Substitutions in an antibody Fv modelled against a Methylobacterium DUF6894 domain-containing protein

Target, the DUF6894 domain-containing protein: MAERYYFRLSSDGETIEDEVGVLAASIAQAEAEALVLIEEFRRAGDLPDAGEGWRMEIHDGAGTVLRTLQLS

Starting Fv, with heavy (HC) and light (LC) chains each numbered sequentially: VH: DVQLVESGGGLVQPGGSRKLSCAASGFDFSTALMHWVRQAPEKGLEWVAYIMRLGNRQYYADTVKGRFTISRDNPKNTLFLQMTSLRSEDTAMYYCAREEYDYEHRASAIAVWGAGTTVTVSS VL: DIQLTQSPASLAVSLGQRVTISCRASESLLYDGINYLQWYQQKPGQPPKLLIYAASILASGVPARFSGSGSGTDFSLNIHPVEEDDIAMYFCQQDYKTPLTFGGGTKLEIK

Modelled complex:
């Protein structure tokens, strides 16, 4: 039932990987957790300025992108 | 009801160590970002640390970095603050606090606070 | 680190009047349309209580006589009308970036 989902913050030429991920019961729950992770990256100073085209990708353990959230 | 109960405070000598605990109840602890915030006597509030829900990432104020360790035991609904190399300026009320995320406004805040436990560093 | 400067440090007002407390940040707290600024109330012997988050959103259970405004580096907490229950310290706090920081506080008294 629960699966581990991983997060990737991406833009042109740059990628920040979350190597730990989150255990979630569904892709919808994983999407909610991605919003929390975005806060963590922002606070750490790892998020780009608004409007630079960054996105949050949610992928499985094999690297398949399941969902993409646009930042902004 | 949501509750956070701190314990483990008390008197300690400079250079000593102490581990604070925070027992959480009334919510799913494993989904919460947790903080320690302190307040010295007659002083303002100082953020100390926070920890991600799985315990995989921790962030610290510069004043405690290298000396304090935040950790959590999700099966036991408990947050910890291990303090070492204690100094007189670490004397404070220590609050355990839970961050809440507002999905509608995409914003969060430290919203639930315990009553605190006092650590006094004195010779 | 982001410094938050509150003013005034203390004030005393009559019941029913308006209070405005200022918080100025050393750098902008605005990201993607959101201002990462909170207001807390702390009564003697109690933990802080969240009043306002994201500069202007009223926390659950907080009376409507509290409001927050401002953007970027300049923020205000308004209380109108002031009631006796409002005797407390008030702190602003930013979560724009780590380390999270608080303002120095403003003491409100009723004269």
């Amino acid at each position: 039932m629960a699966e581990r989902y991983y997060f990737r913050l991406s833009s042109d030429g740059e990628t920040i990987e979350d190597e730990v991920g989150v255990l979630a019961a569904s892709i919808a729950q994983a999407e909610a957790e991605a919003l929390v992770l975005i806060e963590e990256f922002r606070r750490a100073g790892d998020l780009p300025d608004a409007g630079e085209g960054w996105r949050m990708e949610i992928h499985d353990g094999a690297g398949t992108v399941l969902r993409t959230l646009q930042l902004s | 009801d949501v509750q956070l109960v701190e314990s483990g405070g008390g008197l300690v000598q400079p250079g000593g160590s102490r581990k604070l605990s925070c027992a959480a109840s009334g919510f799913d602890f494993s989904t919460a970002l947790m903080h320690w915030v302190r307040q010295a006597p007659e002083k303002g509030l100082e953020w100390v640390a926070y920890i991600m829900r799985l315990g995989n990432r921790q962030y610290y104020a510069d004043t405690v970095k290298g000396r304090f360790t935040i950790s959590r035991d999700n099966p036991k609904n408990t947050l910890f603050l291990q303090m070492t190399s204690l100094r007189s300026e670490d004397t404070a009320m220590y609050y355990c606090a839970r961050e809440e995320y507002d999905y509608e406004h995409r914003a969060s805040a430290i919203a639930v606070w315990g009553a605190g436990t006092t650590v006094t560093v004195s010779s | 680190d982001i410094q938050l400067t509150q003013s005034p440090a203390s004030l005393a007002v009559s019941l029913g009047q308006r209070v405005t407390i200022s918080c100025r940040a050393s750098e902008s707290l605005l990201y993607d349309g959101i201002n990462y600024l909170q207001w807390y109330q702390q009564k003697p012997g109690q933990p802080p209580k969240l009043l306002i988050y994201a500069a202007s959103i009223l926390a659950s259970g907080v009376p409507a006589r509290f409001s927050g405004s401002g953007s970027g580096t300049d923020f205000s907490l308004n209380i109108h009308p002031v009631e006796e229950d409002d005797i407390a310290m008030y702190f602003c706090q930013q979560d724009y970036k780590t380390p999270l920081t608080f303002g120095g506080g403003t003491k409100l008294e009723i004269k």

Nothing here has been assayed, and all structures and effects on binding are computed predictions.

Design 1. HC p.Arg53Asn replaces a CDR-H2 arginine that touches target Val36 and forms a salt bridge with target Glu33. LC p.Asp32Gln alters a hydrogen-bond partner of target Ser72, and LC p.Asp95Trp replaces an aspartate paired with target Arg43. When these enter the binder, predicted affinity falls. No reliable pose emerges, although removing charged partners of the target helix is a plausible cause.

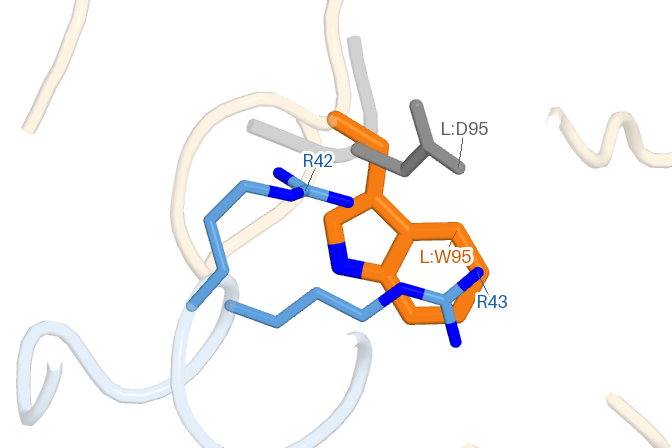
LC p.Asp95Trp is shown with target Arg42 and Arg43, with the old side chain gray, the new one orange and target residues blue. Only one of the repeated predictions is pictured each time, with dashes for its possible hydrogen bonds; the text goes by what most predictions agree on, which may be fewer bonds.

Design 2. HC p.Tyr50Leu and HC p.Glu99Ala change two partners of target Arg43, an aromatic contact and a salt bridge. HC p.Arg106Leu changes a CDR-H3 residue that grazes target Leu35 and Glu39. Against the current lead, the set is predicted to leave a far poorer binder. The model cannot place it confidently, perhaps because Arg43 loses its counter-charge from HC Glu99.

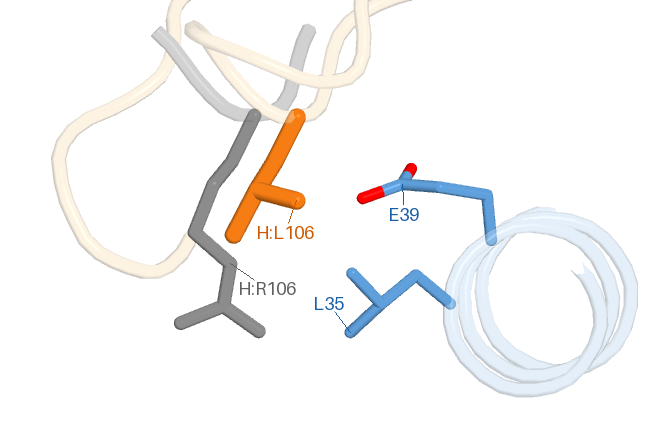
HC p.Arg106Leu is shown with target Leu35 and Glu39.

Design 3. HC p.Met52Trp enlarges a residue resting against target Glu40. LC p.Tyr31Leu removes a ring touching target Arg42, Leu47 and Ala50, and LC p.Tyr96Arg replaces a residue whose backbone hydrogen-bonds to Arg42. In this variant, predicted recognition is much poorer. The pose is uncertain, so crowding by tryptophan and repulsion between arginines remain conjectures.

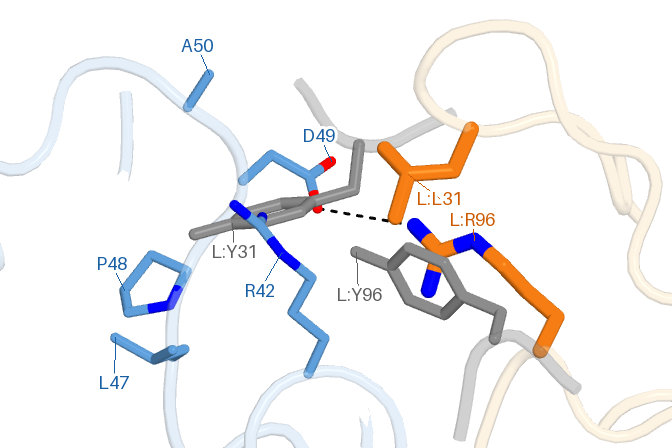
LC p.Tyr31Leu and LC p.Tyr96Arg are shown with target Arg42 and Leu47 through Ala50.

Design 4. HC p.Arg57Glu reverses a charge paired with target Asp18 and Glu40. It comes with LC p.Asp32Glu, at the hydrogen bond to target Ser72, and LC p.Lys97Leu, against target Arg43. The predicted consequence is roughly preserved binding, and the lead stays. HC Glu57 disengages, LC Glu32 lies against target Ala50 and Ser72, and LC Leu97 only skims the surface. The lost salt bridges may matter little in this pose, or the other changes may offset them.

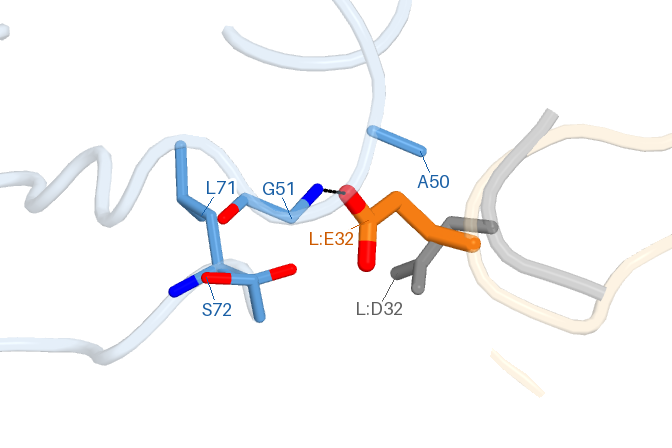
LC p.Asp32Glu is shown with target Ala50, Gly51, Leu71 and Ser72.

Design 5. HC p.Arg57Lys keeps the charge facing target Asp18 and Glu40, while HC p.Glu99Gln neutralizes the partner of target Arg43. LC p.Thr98Leu changes a residue that meets Arg43 through both packing and a backbone hydrogen bond. The combination merits a look because it is predicted to impair binding severely. No dependable pose results; as in design 2, losing the HC Glu99 carboxylate may contribute.

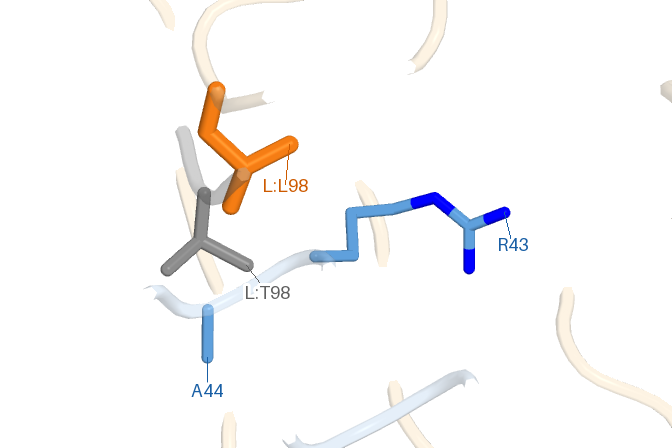
LC p.Thr98Leu is shown with target Arg43 and Ala44.

Design 6. LC p.Tyr31Arg replaces the CDR-L1 ring that touches target Arg42, Leu47 and Ala50 and hydrogen-bonds to the Pro48 backbone. In CDR-L3, LC p.Asp95Asn neutralizes a salt-bridge partner of target Arg43, and LC p.Lys97Leu removes a positive charge beside it. When these enter the binder, predicted affinity rises greatly, and all three are carried forward as the current lead.

The pose shifts. LC Arg31 pairs with target Glu39 while lying against Arg42, and the two CDR-L3 residues make only light contact. HC Tyr50 and HC Tyr59 gain hydrogen bonds to target Arg43 and Asp46, respectively, and HC Met52 reaches target Phe41, though HC Ser108 and LC Tyr36 lose hydrogen bonds. The new salt bridge may favor this seating, but no substitution can take sole credit.

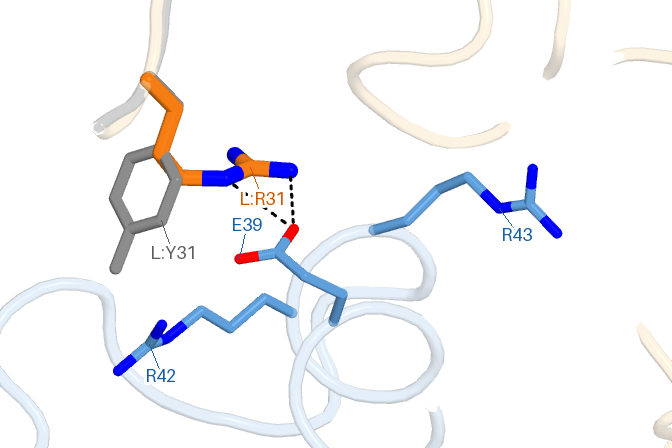
LC p.Tyr31Arg is shown with target Glu39, Arg42 and Arg43, with the old binder laid onto the new pose.

Design 7. HC p.Tyr50Leu removes a hydrogen bond to target Arg43, and LC p.Asn95Ser shortens a marginal neighbor of that arginine. HC p.Tyr103Glu replaces a ring that covers target Glu33 and Val36 and hydrogen-bonds to Glu33. Against the current lead, these are predicted to leave a much poorer binder. Its placement is unresolved, but a carboxylate would probably suit neither the acidic Glu33 nor the nonpolar Val36.

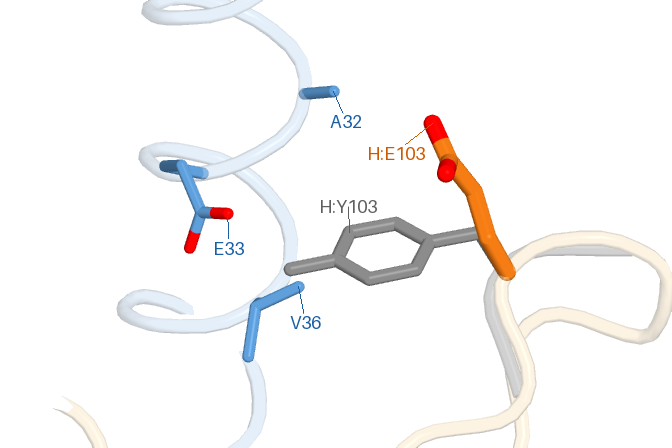
HC p.Tyr103Glu is shown with target Ala32, Glu33 and Val36, with the variant laid onto the earlier pose.

Design 8. HC p.Tyr50Arg and HC p.Tyr59Trp replace hydrogen-bond partners of target Arg43 and Asp46, respectively. HC p.Arg53Tyr changes a residue now only brushing target Glu33, Val36 and Glu40. In this variant, modelled recognition is far poorer. There is no trustworthy pose, though lost hydroxyls and a positive charge near Arg43 could both hurt.

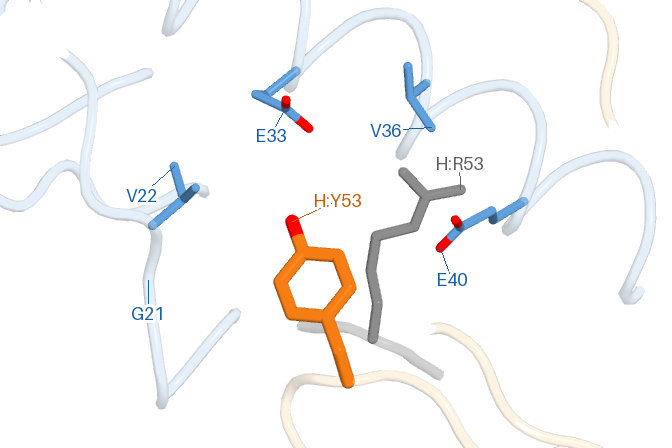
HC p.Arg53Tyr is shown with target Gly21, Val22, Glu33, Val36 and Glu40, with the variant laid onto the earlier pose.

Design 9. HC p.Tyr59Arg replaces the ring contacting target Ala44 and Asp46. LC p.Tyr96Trp enlarges a slight contact with target Arg43, and LC p.Leu100Val shortens a closer one. The predicted consequence is greatly weakened binding. HC Arg59 forms a salt bridge with Asp46 and LC Trp96 engages target Arg42, but LC Val100 and HC Tyr50 lose Arg43, and LC Arg31 loses its pairing with target Glu39. The local gains apparently cannot repay these losses along the helix.

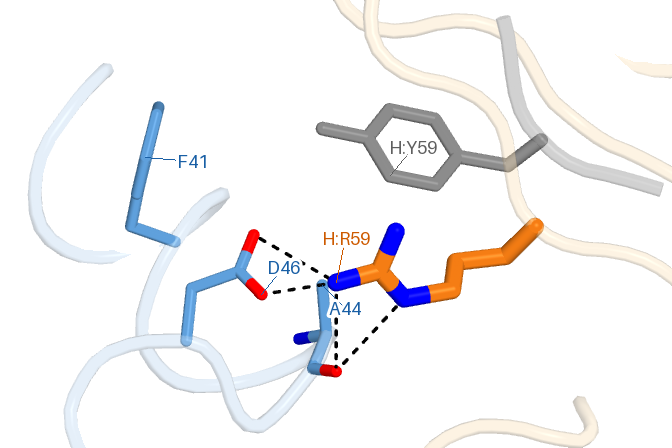
HC p.Tyr59Arg is shown with target Phe41, Ala44 and Asp46.

Design 10. HC p.Leu33Glu charges a CDR-H1 residue resting against target Glu40. LC p.Asn95Gln and LC p.Leu97Gln change loose contacts around target Arg43. The set is of interest because it is predicted to impair binding. Both glutamines stay peripheral, while HC Glu33 and HC Glu99 now sit close to Glu40. Repulsion among these carboxylates is a likely cause.

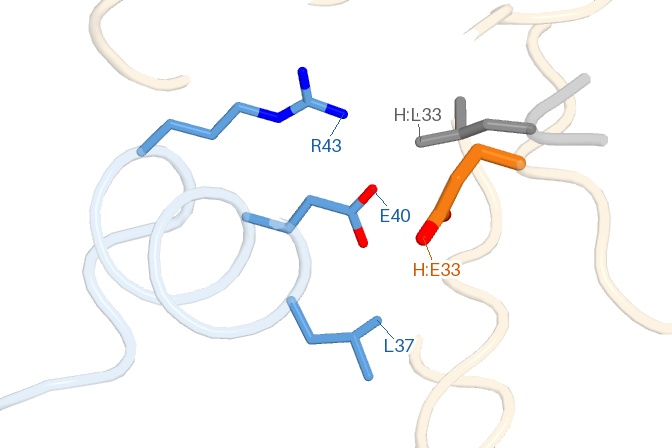
HC p.Leu33Glu is shown with target Leu37, Glu40 and Arg43.

Design 11. HC p.Arg57Glu reverses a residue that now touches target Phe41 and pairs with Asp46. LC p.Arg31Lys alters the partner of target Glu39, and LC p.Tyr96Leu replaces a ring grazing target Arg43. When these enter the binder, predicted affinity falls sharply. No pose is secure. The reversal tolerated in design 4 could now repel Asp46, although its companions also differ.

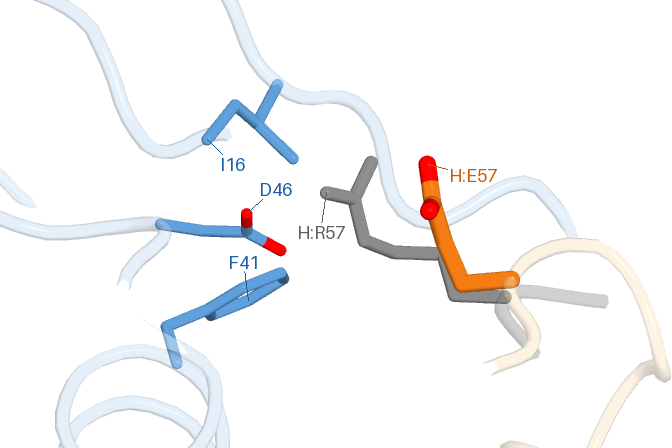
HC p.Arg57Glu is shown with target Ile16, Phe41 and Asp46, with the variant laid onto the earlier pose.

Design 12. HC p.Met52Leu changes a CDR-H2 contact with target Glu40 and Phe41. HC p.Gly55Phe, in the same loop, and LC p.Ile34Val, in CDR-L1, change residues with no stable contact. Against the current lead, the set is predicted to give a better binder, and all three are retained in the new lead.

HC Phe55 settles among target Phe7, Arg8, Ile16, Glu17, Asp18, Phe41 and Met56, and its backbone hydrogen-bonds to Asp18. HC Leu54 gains target Val20 and Gly21, and HC Tyr50 bonds to the Glu40 backbone. HC Leu52 keeps the methionine's partners, and LC Val34 remains unengaged. Burying a ring in the partly hydrophobic site between strands and helix probably explains the gain, though it is not tested alone.

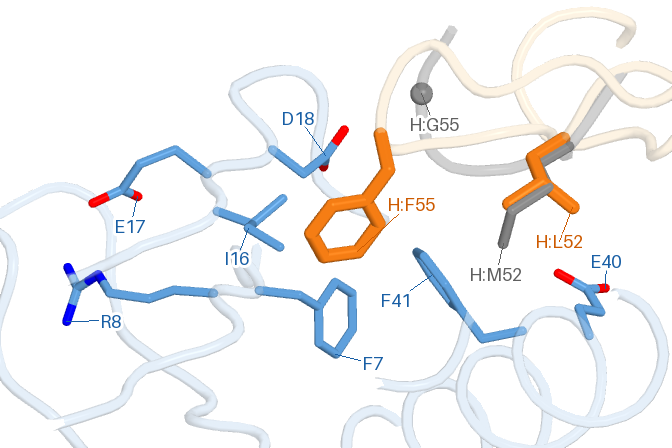
HC p.Gly55Phe and HC p.Met52Leu are shown with target Phe7, Arg8, Ile16 through Asp18, Glu40 and Phe41, with the old binder laid onto the new pose.

Design 13. HC p.Glu99Asp shortens the salt-bridge partner of target Arg43. LC p.Tyr36Gln removes a ring hydrogen-bonded to target Glu39, and LC p.Leu97Arg charges a residue lying against Arg43. In this variant, predicted recognition is poorer. HC Asp99 makes no lasting contact, both new LC residues merely brush Arg43, and HC Tyr50 loses its hold. Aspartate seems too short, and a regained hydrogen bond from HC Ser108 to Arg43 appears not to compensate.

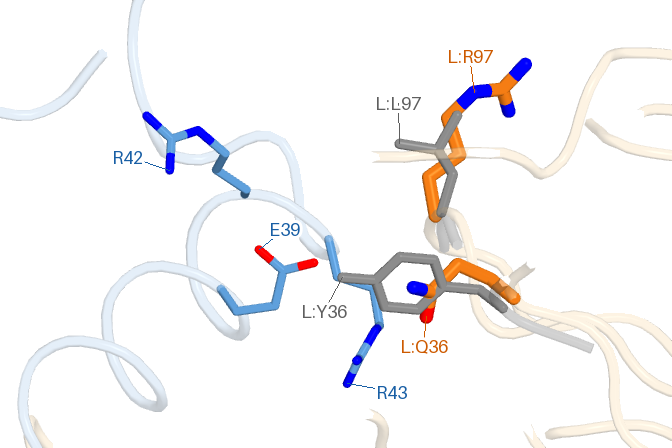
LC p.Tyr36Gln and LC p.Leu97Arg are shown with target Glu39, Arg42 and Arg43.

Design 14. HC p.Tyr50Pro replaces the ring bonded to target Glu40 and Arg43, and HC p.Tyr103Phe removes the hydroxyl bonded to target Glu33. LC p.Tyr96Gly strips a side chain near Arg43. The predicted consequence is much weaker binding. HC Pro50 disengages, HC Phe103 keeps target Ala32 and Val36 but loses Glu33, and LC Gly96 stays marginal. Proline and glycine may also disturb the binder's backbone.

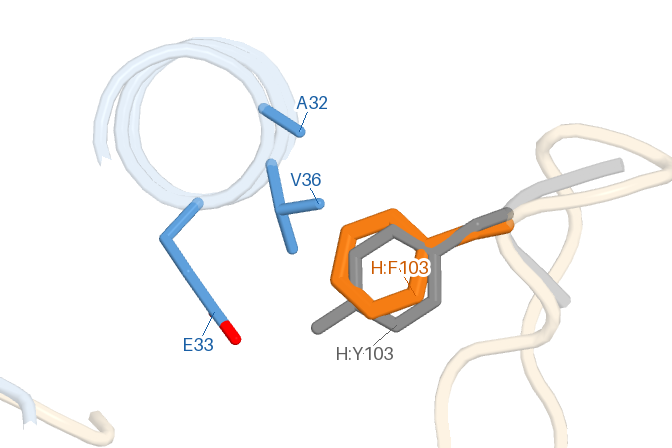
HC p.Tyr103Phe is shown with target Ala32, Glu33 and Val36.

Design 15. HC p.Tyr50Ile replaces the same hydrogen-bonding ring. HC p.Ser108Lys and LC p.Leu97Gly change a faint and a firmer contact with target Arg43. The set deserves attention because it is predicted to leave binding about the same, and the lead stays. HC Ile50 and LC Gly97 only skim Arg43, while HC Lys108 lies against it despite their like charges. The contacts do not explain this tolerance, but it suggests that HC Tyr50 is replaceable in some settings.

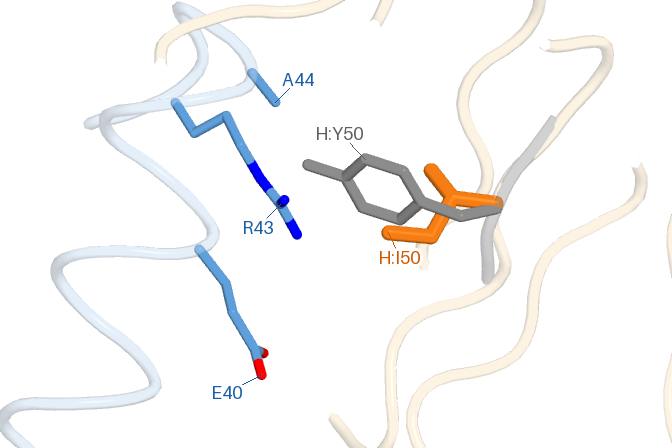
HC p.Tyr50Ile is shown with target Glu40, Arg43 and Ala44.

Design 12 is the best overall, with a confidently modelled interface and far better predicted binding than the start. It carries HC p.Met52Leu and p.Gly55Phe, with LC p.Tyr31Arg, p.Ile34Val, p.Asp95Asn and p.Lys97Leu.

Final Fv: VH: DVQLVESGGGLVQPGGSRKLSCAASGFDFSTALMHWVRQAPEKGLEWVAYILRLFNRQYYADTVKGRFTISRDNPKNTLFLQMTSLRSEDTAMYYCAREEYDYEHRASAIAVWGAGTTVTVSS VL: DIQLTQSPASLAVSLGQRVTISCRASESLLRDGVNYLQWYQQKPGQPPKLLIYAASILASGVPARFSGSGSGTDFSLNIHPVEEDDIAMYFCQQNYLTPLTFGGGTKLEIK

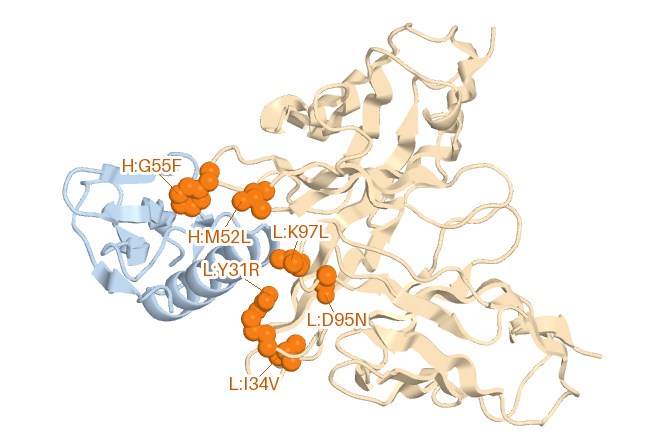
The whole final complex is shown with the target pale blue, the binder pale orange and side chains that differ from the start as orange spheres.

The predictions favor a binder that follows the target helix from Ala32 to Ala44 and extends onto the neighboring strands. There they favor an aromatic ring at HC 55, beside leucines at HC 52 and 54, to cover target Phe7, Ile16 and Phe41. Along the helix they favor a full-length glutamate at HC 99 for target Arg43, arginine at LC 31 and tyrosine at LC 36 for target Glu39, and tyrosine at HC 103 for target Glu33 and Val36. HC Arg57 and HC Tyr59 suit target Asp46.

They disfavor added negative charge near target Glu33, Glu40 or Asp46, and new contacts bought at the expense of those to Arg43 and Glu39. LC 97 appears permissive, whereas every design that replaces LC Tyr96 fares far worse despite that residue's modest contacts. Because substitutions always come in groups, each of these preferences remains an inference.